Minibinder variants against a Bacteroidota DNA-binding response regulator

The target is a DNA-binding response regulator from Bacteroidota, possibly one domain of it: MKKKCLIVDDEPLACKLLSNYLGKRGGFDVVAECSDPIKALDVLRSQKVDIMFLDIQMPQMTGIEFLKSLKHPPQVIITTAYTEYALEGFELDVVDYLLKPITFERFIRAVNKYLKISQQHESVSGRQTACCTVGGAFIFVKENKKVLKLPLRDILYIEGLSEYVKIYTSRKNIVTKASMTSMEEKLFDNDFMRIHKSYIVSLNKMEAFTTNSIEIAGRKLPVGRSYKNRLSEVLQGNGSFTVN

The starting design is a 74-residue minibinder: MSLSAAERREGRRRYRRLAGTMRLLRQHGIPVSRFSRAEIREVLRHIDALLALPGGVLSRAQRRTLRRMRRILQ

This is the structural model for those sequences.
Amino acid sequence: MKKKCLIVDDEPLACKLLSNYLGKRGGFDVVAECSDPIKALDVLRSQKVDIMFLDIQMPQMTGIEFLKSLKHPPQVIITTAYTEYALEGFELDVVDYLLKPITFERFIRAVNKYLKISQQHESVSGRQTACCTVGGAFIFVKENKKVLKLPLRDILYIEGLSEYVKIYTSRKNIVTKASMTSMEEKLFDNDFMRIHKSYIVSLNKMEAFTTNSIEIAGRKLPVGRSYKNRLSEVLQGNGSFTVN
Amino acid sequence: MSLSAAERREGRRRYRRLAGTMRLLRQHGIPVSRFSRAEIREVLRHIDALLALPGGVLSRAQRRTLRRMRRILQ
């Protein structure tokens, strides 16, 4: 069955180029080419969209602002004329970034990446697709003026610091503006668990635990009162030493 | 005509995006008939905006390319 595509871009040339590329690749149905975010919202409400090509620079609302306004966004490939917009000032869970003008080769790579992610999402039931076999699971985080691509396997734990979080990794620690709730959501279903209002830990990196604490990276982190029941359930899942 | 360095860079980026995308469309054989009249008018507005930039932002060759594109779309 063909994947349904939405193209959101205020440049008609870009829309026609992408539509042509999708037609040449095959397996995709372009349900709309929208020049503004309001029209795109109407399409997203009225139809199932599997993937969206989204220009981040639009006159009335940036693609970043638009994407953040969606409760349940589809998979997104960002298109941009500017490398700095793709890297600076945002943390997005997107499939890929395409620099305009978009060549067919770069388009094919992005689409193949989407298809690989889509297939793995649909075939969660098999052991062969165990969580870290994708290997490329990552998040983007902003550190100062840079946007860093941070592999999830490098993350040990995350500490809340008011309006910032400190991400402790195997290489260096990263401080970024984010809420603990938003980090918890980004890390959902990736073997991370919030154990305290101020701590999220990697279950794969946990070294030891008690009823009140988790030891990780040579540190002892407290378990919050309201988190103890959830932690007990996870640890009692008979995988006491197979959390890794 | 005292555009900042940043404004000149932005103008050149807009040119590269527009001209590069048109070149790819032509390379892949996409005819002008695929565009609506409204879409053609919008592209022409972008071309005219680039041609209106002060001298020195775009090269003579780049301006010729824009005028050629304009003729193709009209």

The site centers on a target helix carrying nonpolar P12, L13 and L17, bordered by E11, K16, N20, Y21 and K24. The binder covers it with helix 1, helix 2 and the loop between them, and helix 1 also reaches target loop residues A81, Y82, K100 and P101. All structures and binding outcomes here are computed, not measured.

Round 1 makes R34→N + F35→W in the binder loop. R34 grazes target K16 and N20, while F35 rests on target P12, L13 and K16. The variant ranks far worse than the start, which is kept. No reliable pose emerges; tryptophan may fit poorly in the phenylalanine's place, but either edit could be responsible.

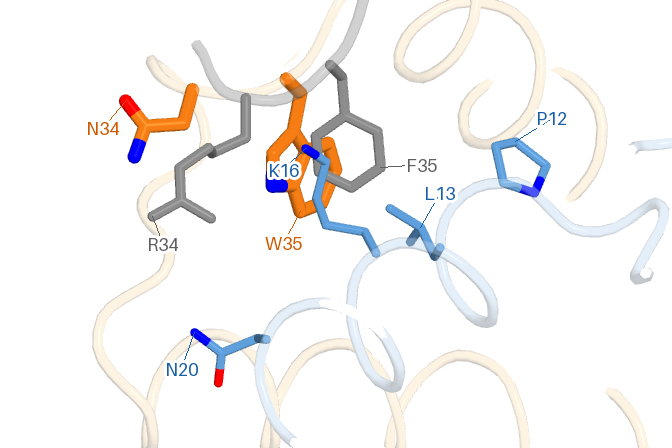
R34→N + F35→W, with old side chains in gray, new ones in orange and target P12, L13, K16 and N20 in blue. In every panel, a dashed line is a polar contact in that particular model; only those that persist from model to model count as bonds in the text.

Round 2 makes M22→F + L25→V in helix 1. Both old residues touch target L13, and L25 also reaches target K16 and L17. Predicted binding is greatly improved, and both edits carry forward. F22 sits on target L13 and V25 on target L13 and L17, while binder T21 loses target L17. A larger side chain one turn from a smaller one may fit better around target L13.

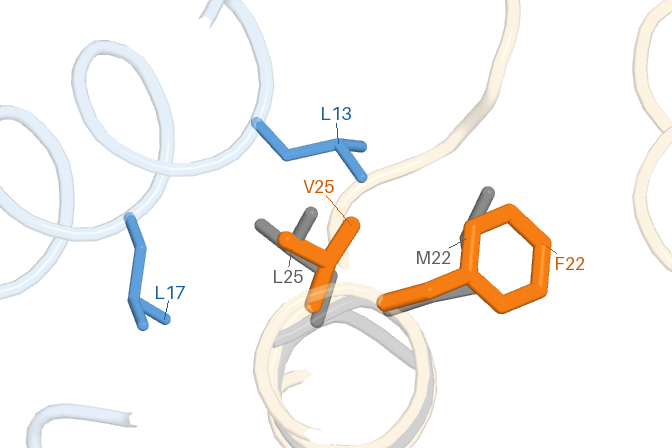
M22→F + L25→V by target L13 and L17, with the old binder laid onto the new pose.

Round 3 tries F35→D + E39→W. F35 covers target P12, L13 and K16; E39, in helix 2, touches target P12 and forms a salt bridge with target K16. The pair ranks far worse and is dropped. The binder cannot be placed confidently, plausibly because nonpolar cover and a charge pair disappear together.

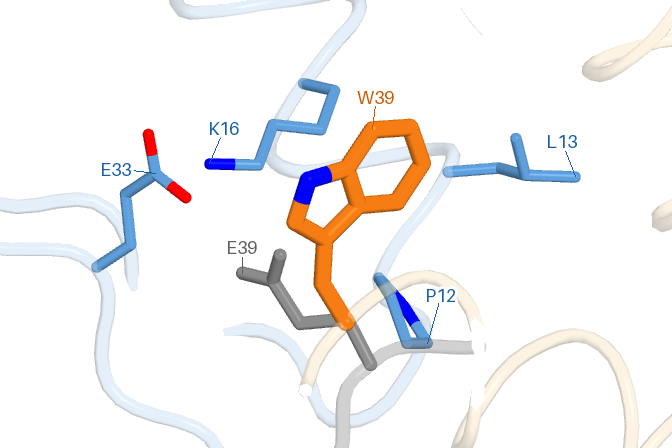
E39→W with target P12, L13, K16 and E33.

Round 4 makes R16→N + I30→L. R16 in helix 1 skims target P101, and I30 in the loop lies against target L17 and N20. This is predicted to impair binding and is not kept. N16 stays peripheral, but the pose shifts and L30 meets target K16 and N20, suggesting that side-chain shape matters in the loop.

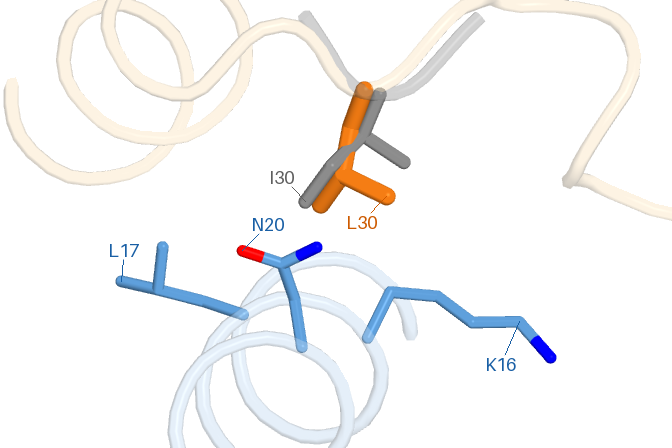
I30→L beside target K16, L17 and N20.

Round 5 makes R17→L + H28→Q in helix 1. R17 forms a salt bridge with target E11 and touches target K100; H28 contacts target Y21 and F104 and hydrogen-bonds to target K24. The variant ranks better and becomes the best design so far. Binder L17 retains only target K100. Q28 loses target F104, keeps the other contacts and adds a hydrogen bond to target N20, which may help offset the lost salt bridge.

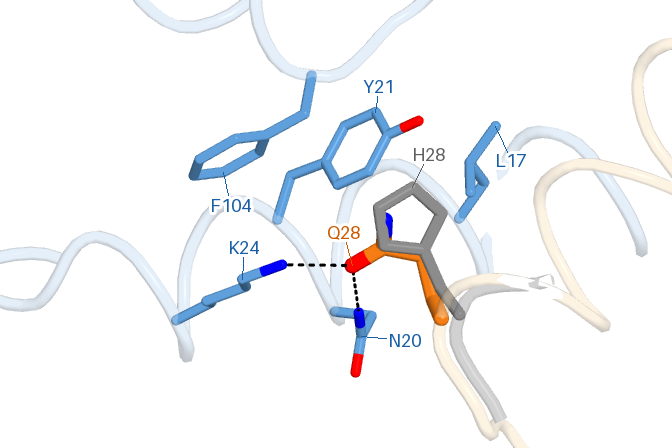
H28→Q among target L17, N20, Y21, K24 and F104.

Round 6 tries T21→V + E39→D. T21 in helix 1 touches target L13, and E39 meets target P12 and K16. Predicted binding is sharply reduced, so neither edit stays. V21 adds target P101, but D39 lacks the salt bridge and binder L18 loses target L13. Aspartate may be too short to reach target K16.

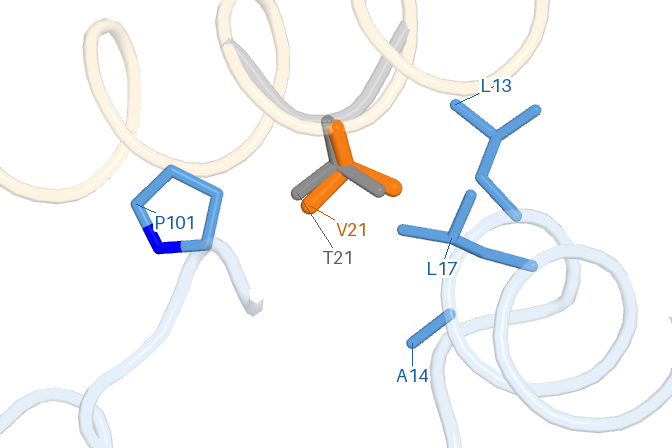
T21→V near target L13, A14, L17 and P101, with the old binder laid onto the new pose.

Round 7 makes L17→W + E39→Y. Binder L17 leans on target K100, while E39 pairs with target K16. The result ranks far worse and is set aside. With no dependable pose, added bulk and the missing negative charge are only possible causes.

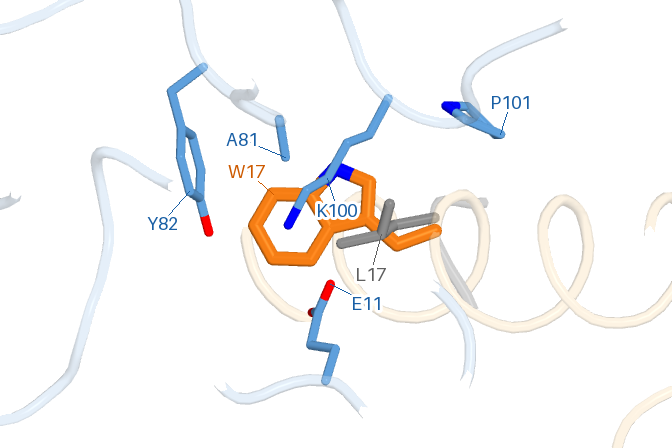
L17→W, laid onto the earlier design's pose, near target E11, A81, Y82, K100 and P101.

Round 8 tries F35→M + V43→F. Both F35 and helix 2 residue V43 cover target P12 and L13. The edits are predicted to impair binding greatly and are discarded. No clear pose results. Both replacements are nonpolar, so this patch probably needs a particular shape too.

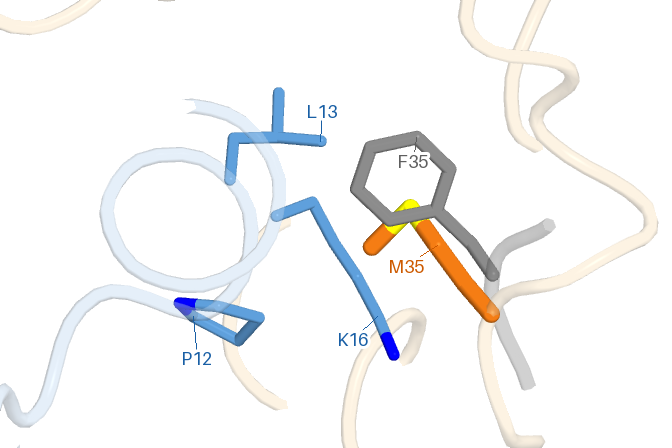
F35→M with target P12, L13 and K16.

Round 9 makes L17→R + E42→I. Binder L17 touches target K100, and E42 in helix 2 touches target P12. Predicted binding is essentially unchanged, and the best design so far stands. I42 stays on target P12. R17 restores the salt bridge to target E11 but lies near positive target K100, so attraction and repulsion may cancel.

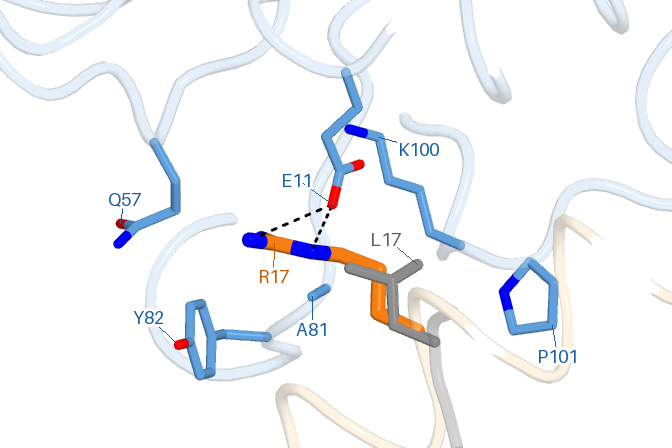
L17→R among target E11, Q57, A81, Y82, K100 and P101.

Round 10 tries V25→L + E42→L, replacing residues that contact target L17 and P12, respectively. It ranks worse and is dropped. L42 keeps target P12, and L25 spreads across target L13, K16 and L17. Alongside round 2, this suggests that valine fits better than leucine despite touching less, though neither round isolates it.

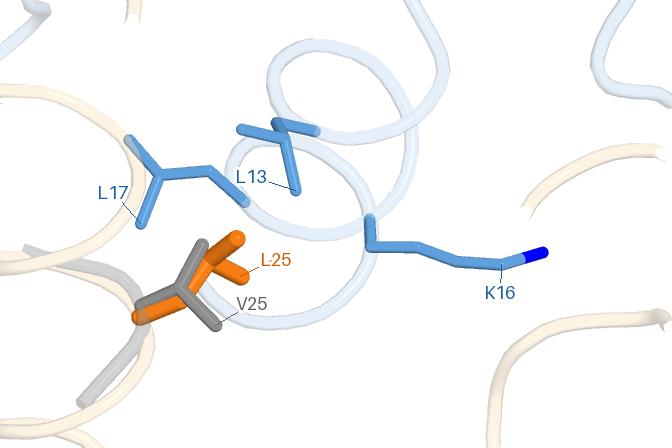
V25→L beside target L13, K16 and L17.

Round 11 makes L17→S + E42→R, where the old residues rest on target K100 and P12, respectively. This is predicted to improve binding, and both edits carry forward. S17 only brushes the target, and R42 holds target P12. Binder L18 and H46 now both contact target E11, H46 with a hydrogen bond. These contacts may explain the gain, perhaps helped by a positive charge near the target's acidic loop.

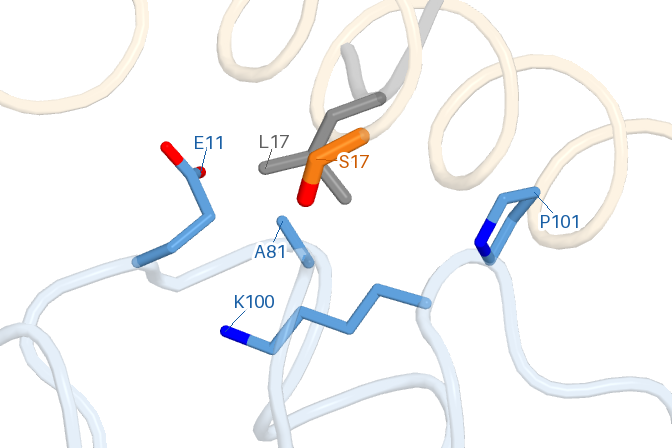
L17→S near target E11, A81, K100 and P101.

Round 12 tries I30→S + R42→H. I30 lies on target N20, and R42 on target P12. The variant ranks far worse and is not kept. H42 adds a hydrogen bond to the backbone of target D10, but S30 has no lasting contact. Binder V25 loses target L13, Q28 its bond to target N20, and H46 its packing on target E11. Isoleucine may brace the surrounding interface.

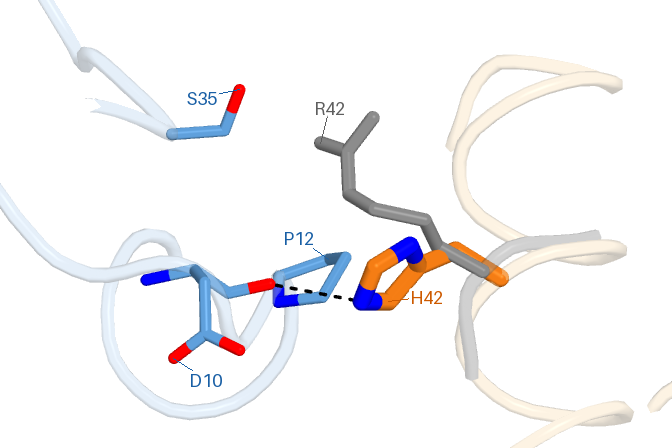
R42→H with target D10, P12 and S35.

Round 13 makes F35→S + E39→W. Both old residues meet target P12 and K16, and F35 also covers target L13. Predicted binding is greatly reduced, and the pair is dropped. In a shifted pose, S35 hydrogen-bonds to target K16, while W39 covers the phenylalanine's former patch and bonds to the backbone of target P12. This apparently cannot make up for losing the salt bridge and contacts along helix 1.

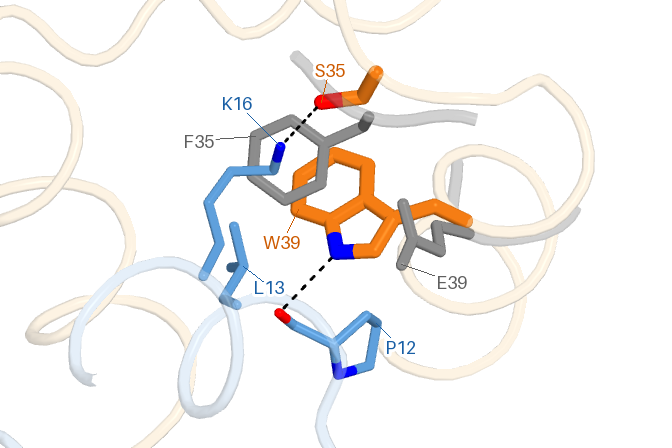
F35→S + E39→W by target P12, L13 and K16, with the old binder laid onto the new pose.

Round 14 tries L18→Y + V25→D in helix 1. L18 touches target E11 and L13, and V25 touches target L13 and L17. It ranks far worse, so neither edit stays. Y18 keeps the same partners, but D25 loses target L17 and binder H46 leaves target E11. Placing a charge against leucines is a likely cost.

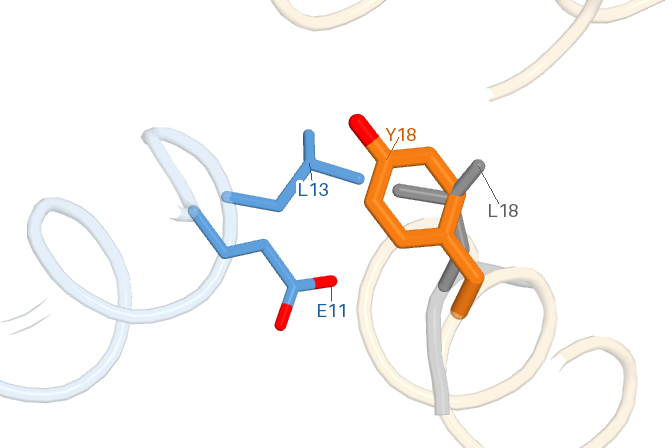
L18→Y beside target E11 and L13.

Round 15 makes R16→M + R42→P. R16 skims target A81, K100 and P101, while R42 rests on target P12. The pair is predicted to impair binding and is set aside. Both new residues make only glancing contact, and binder L18 and H46 no longer pack against target E11. Proline may distort helix 2.

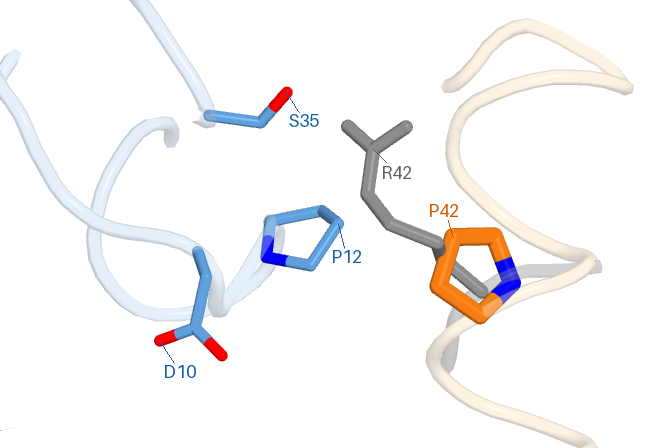
R42→P near target D10, P12 and S35.

Round 16 tries R16→F + V25→W. R16 lightly touches the target loops, and V25 sits on target L13 and L17. Predicted binding is reduced, and the edits are dropped. F16 grazes target P101, W25 keeps only target L13, and binder L18 loses that leucine. Tryptophan may be too bulky for helix 1 to settle closely.

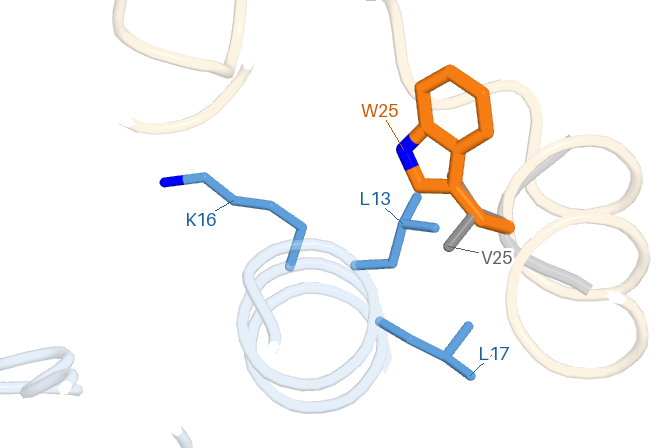
V25→W by target L13, K16 and L17, with the old binder laid onto the new pose.

Round 17 makes R13→Y + V25→M. R13 in helix 1 lies against target Y82, and V25 against target L13 and L17. The variant ranks about the same and is not adopted. Y13 keeps target Y82, and M25 only brushes the two leucines. Binder I30 gains target L17, which may compensate.

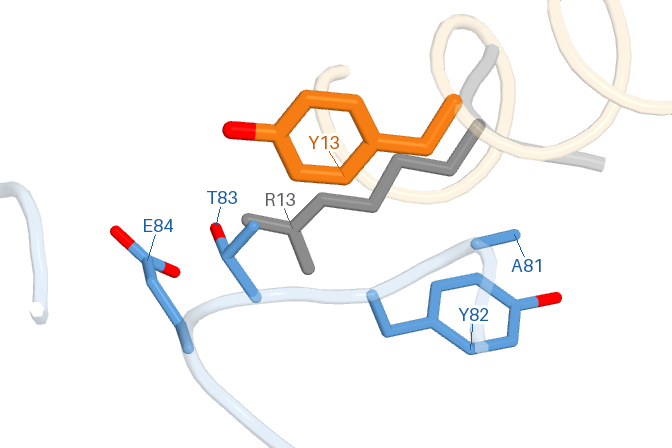
R13→Y with target A81, Y82, T83 and E84.

The best design overall comes from round 11 and carries R17→S + M22→F + L25→V + H28→Q + E42→R. It ranks far better than the start and has a confidently predicted interface. Its sequence is: MSLSAAERREGRRRYRSLAGTFRLVRQQGIPVSRFSRAEIRRVLRHIDALLALPGGVLSRAQRRTLRRMRRILQ

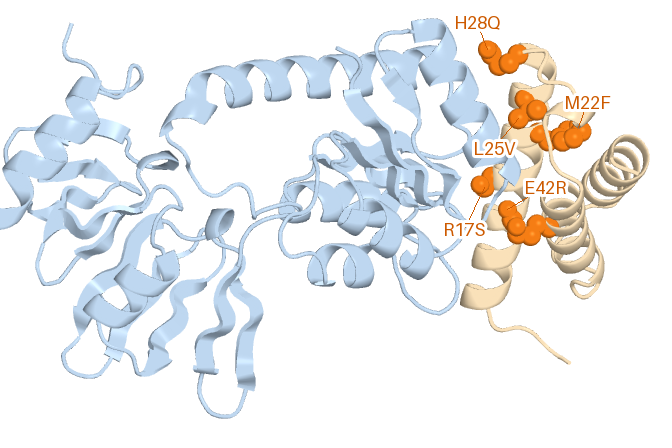
The whole final complex, with the target pale blue, the binder pale orange and side chains that differ from the start as orange spheres.

The predictions favor a close nonpolar fit over target P12, L13 and L17, supplied by aliphatic binder residues L18, L24, V25 and V43 and aromatic F22 and F35, with T21 and I30 alongside. Polar side chains hold the rim: binder E39 pairs with target K16, while hydrogen bonds join Q28 to target N20 and K24, H46 to target E11, and E10 to target Y82. A small residue at binder position 17 is favored together with arginine at 42.

Because all edits come in pairs, preferences at single positions remain inferences. On the binder, the predictions argue against replacing F35, E39 or I30, placing an acid or a large ring at 25, and putting proline at 42. They favor preserving the central packing and the salt bridge to target K16 over gaining hydrogen bonds at their expense.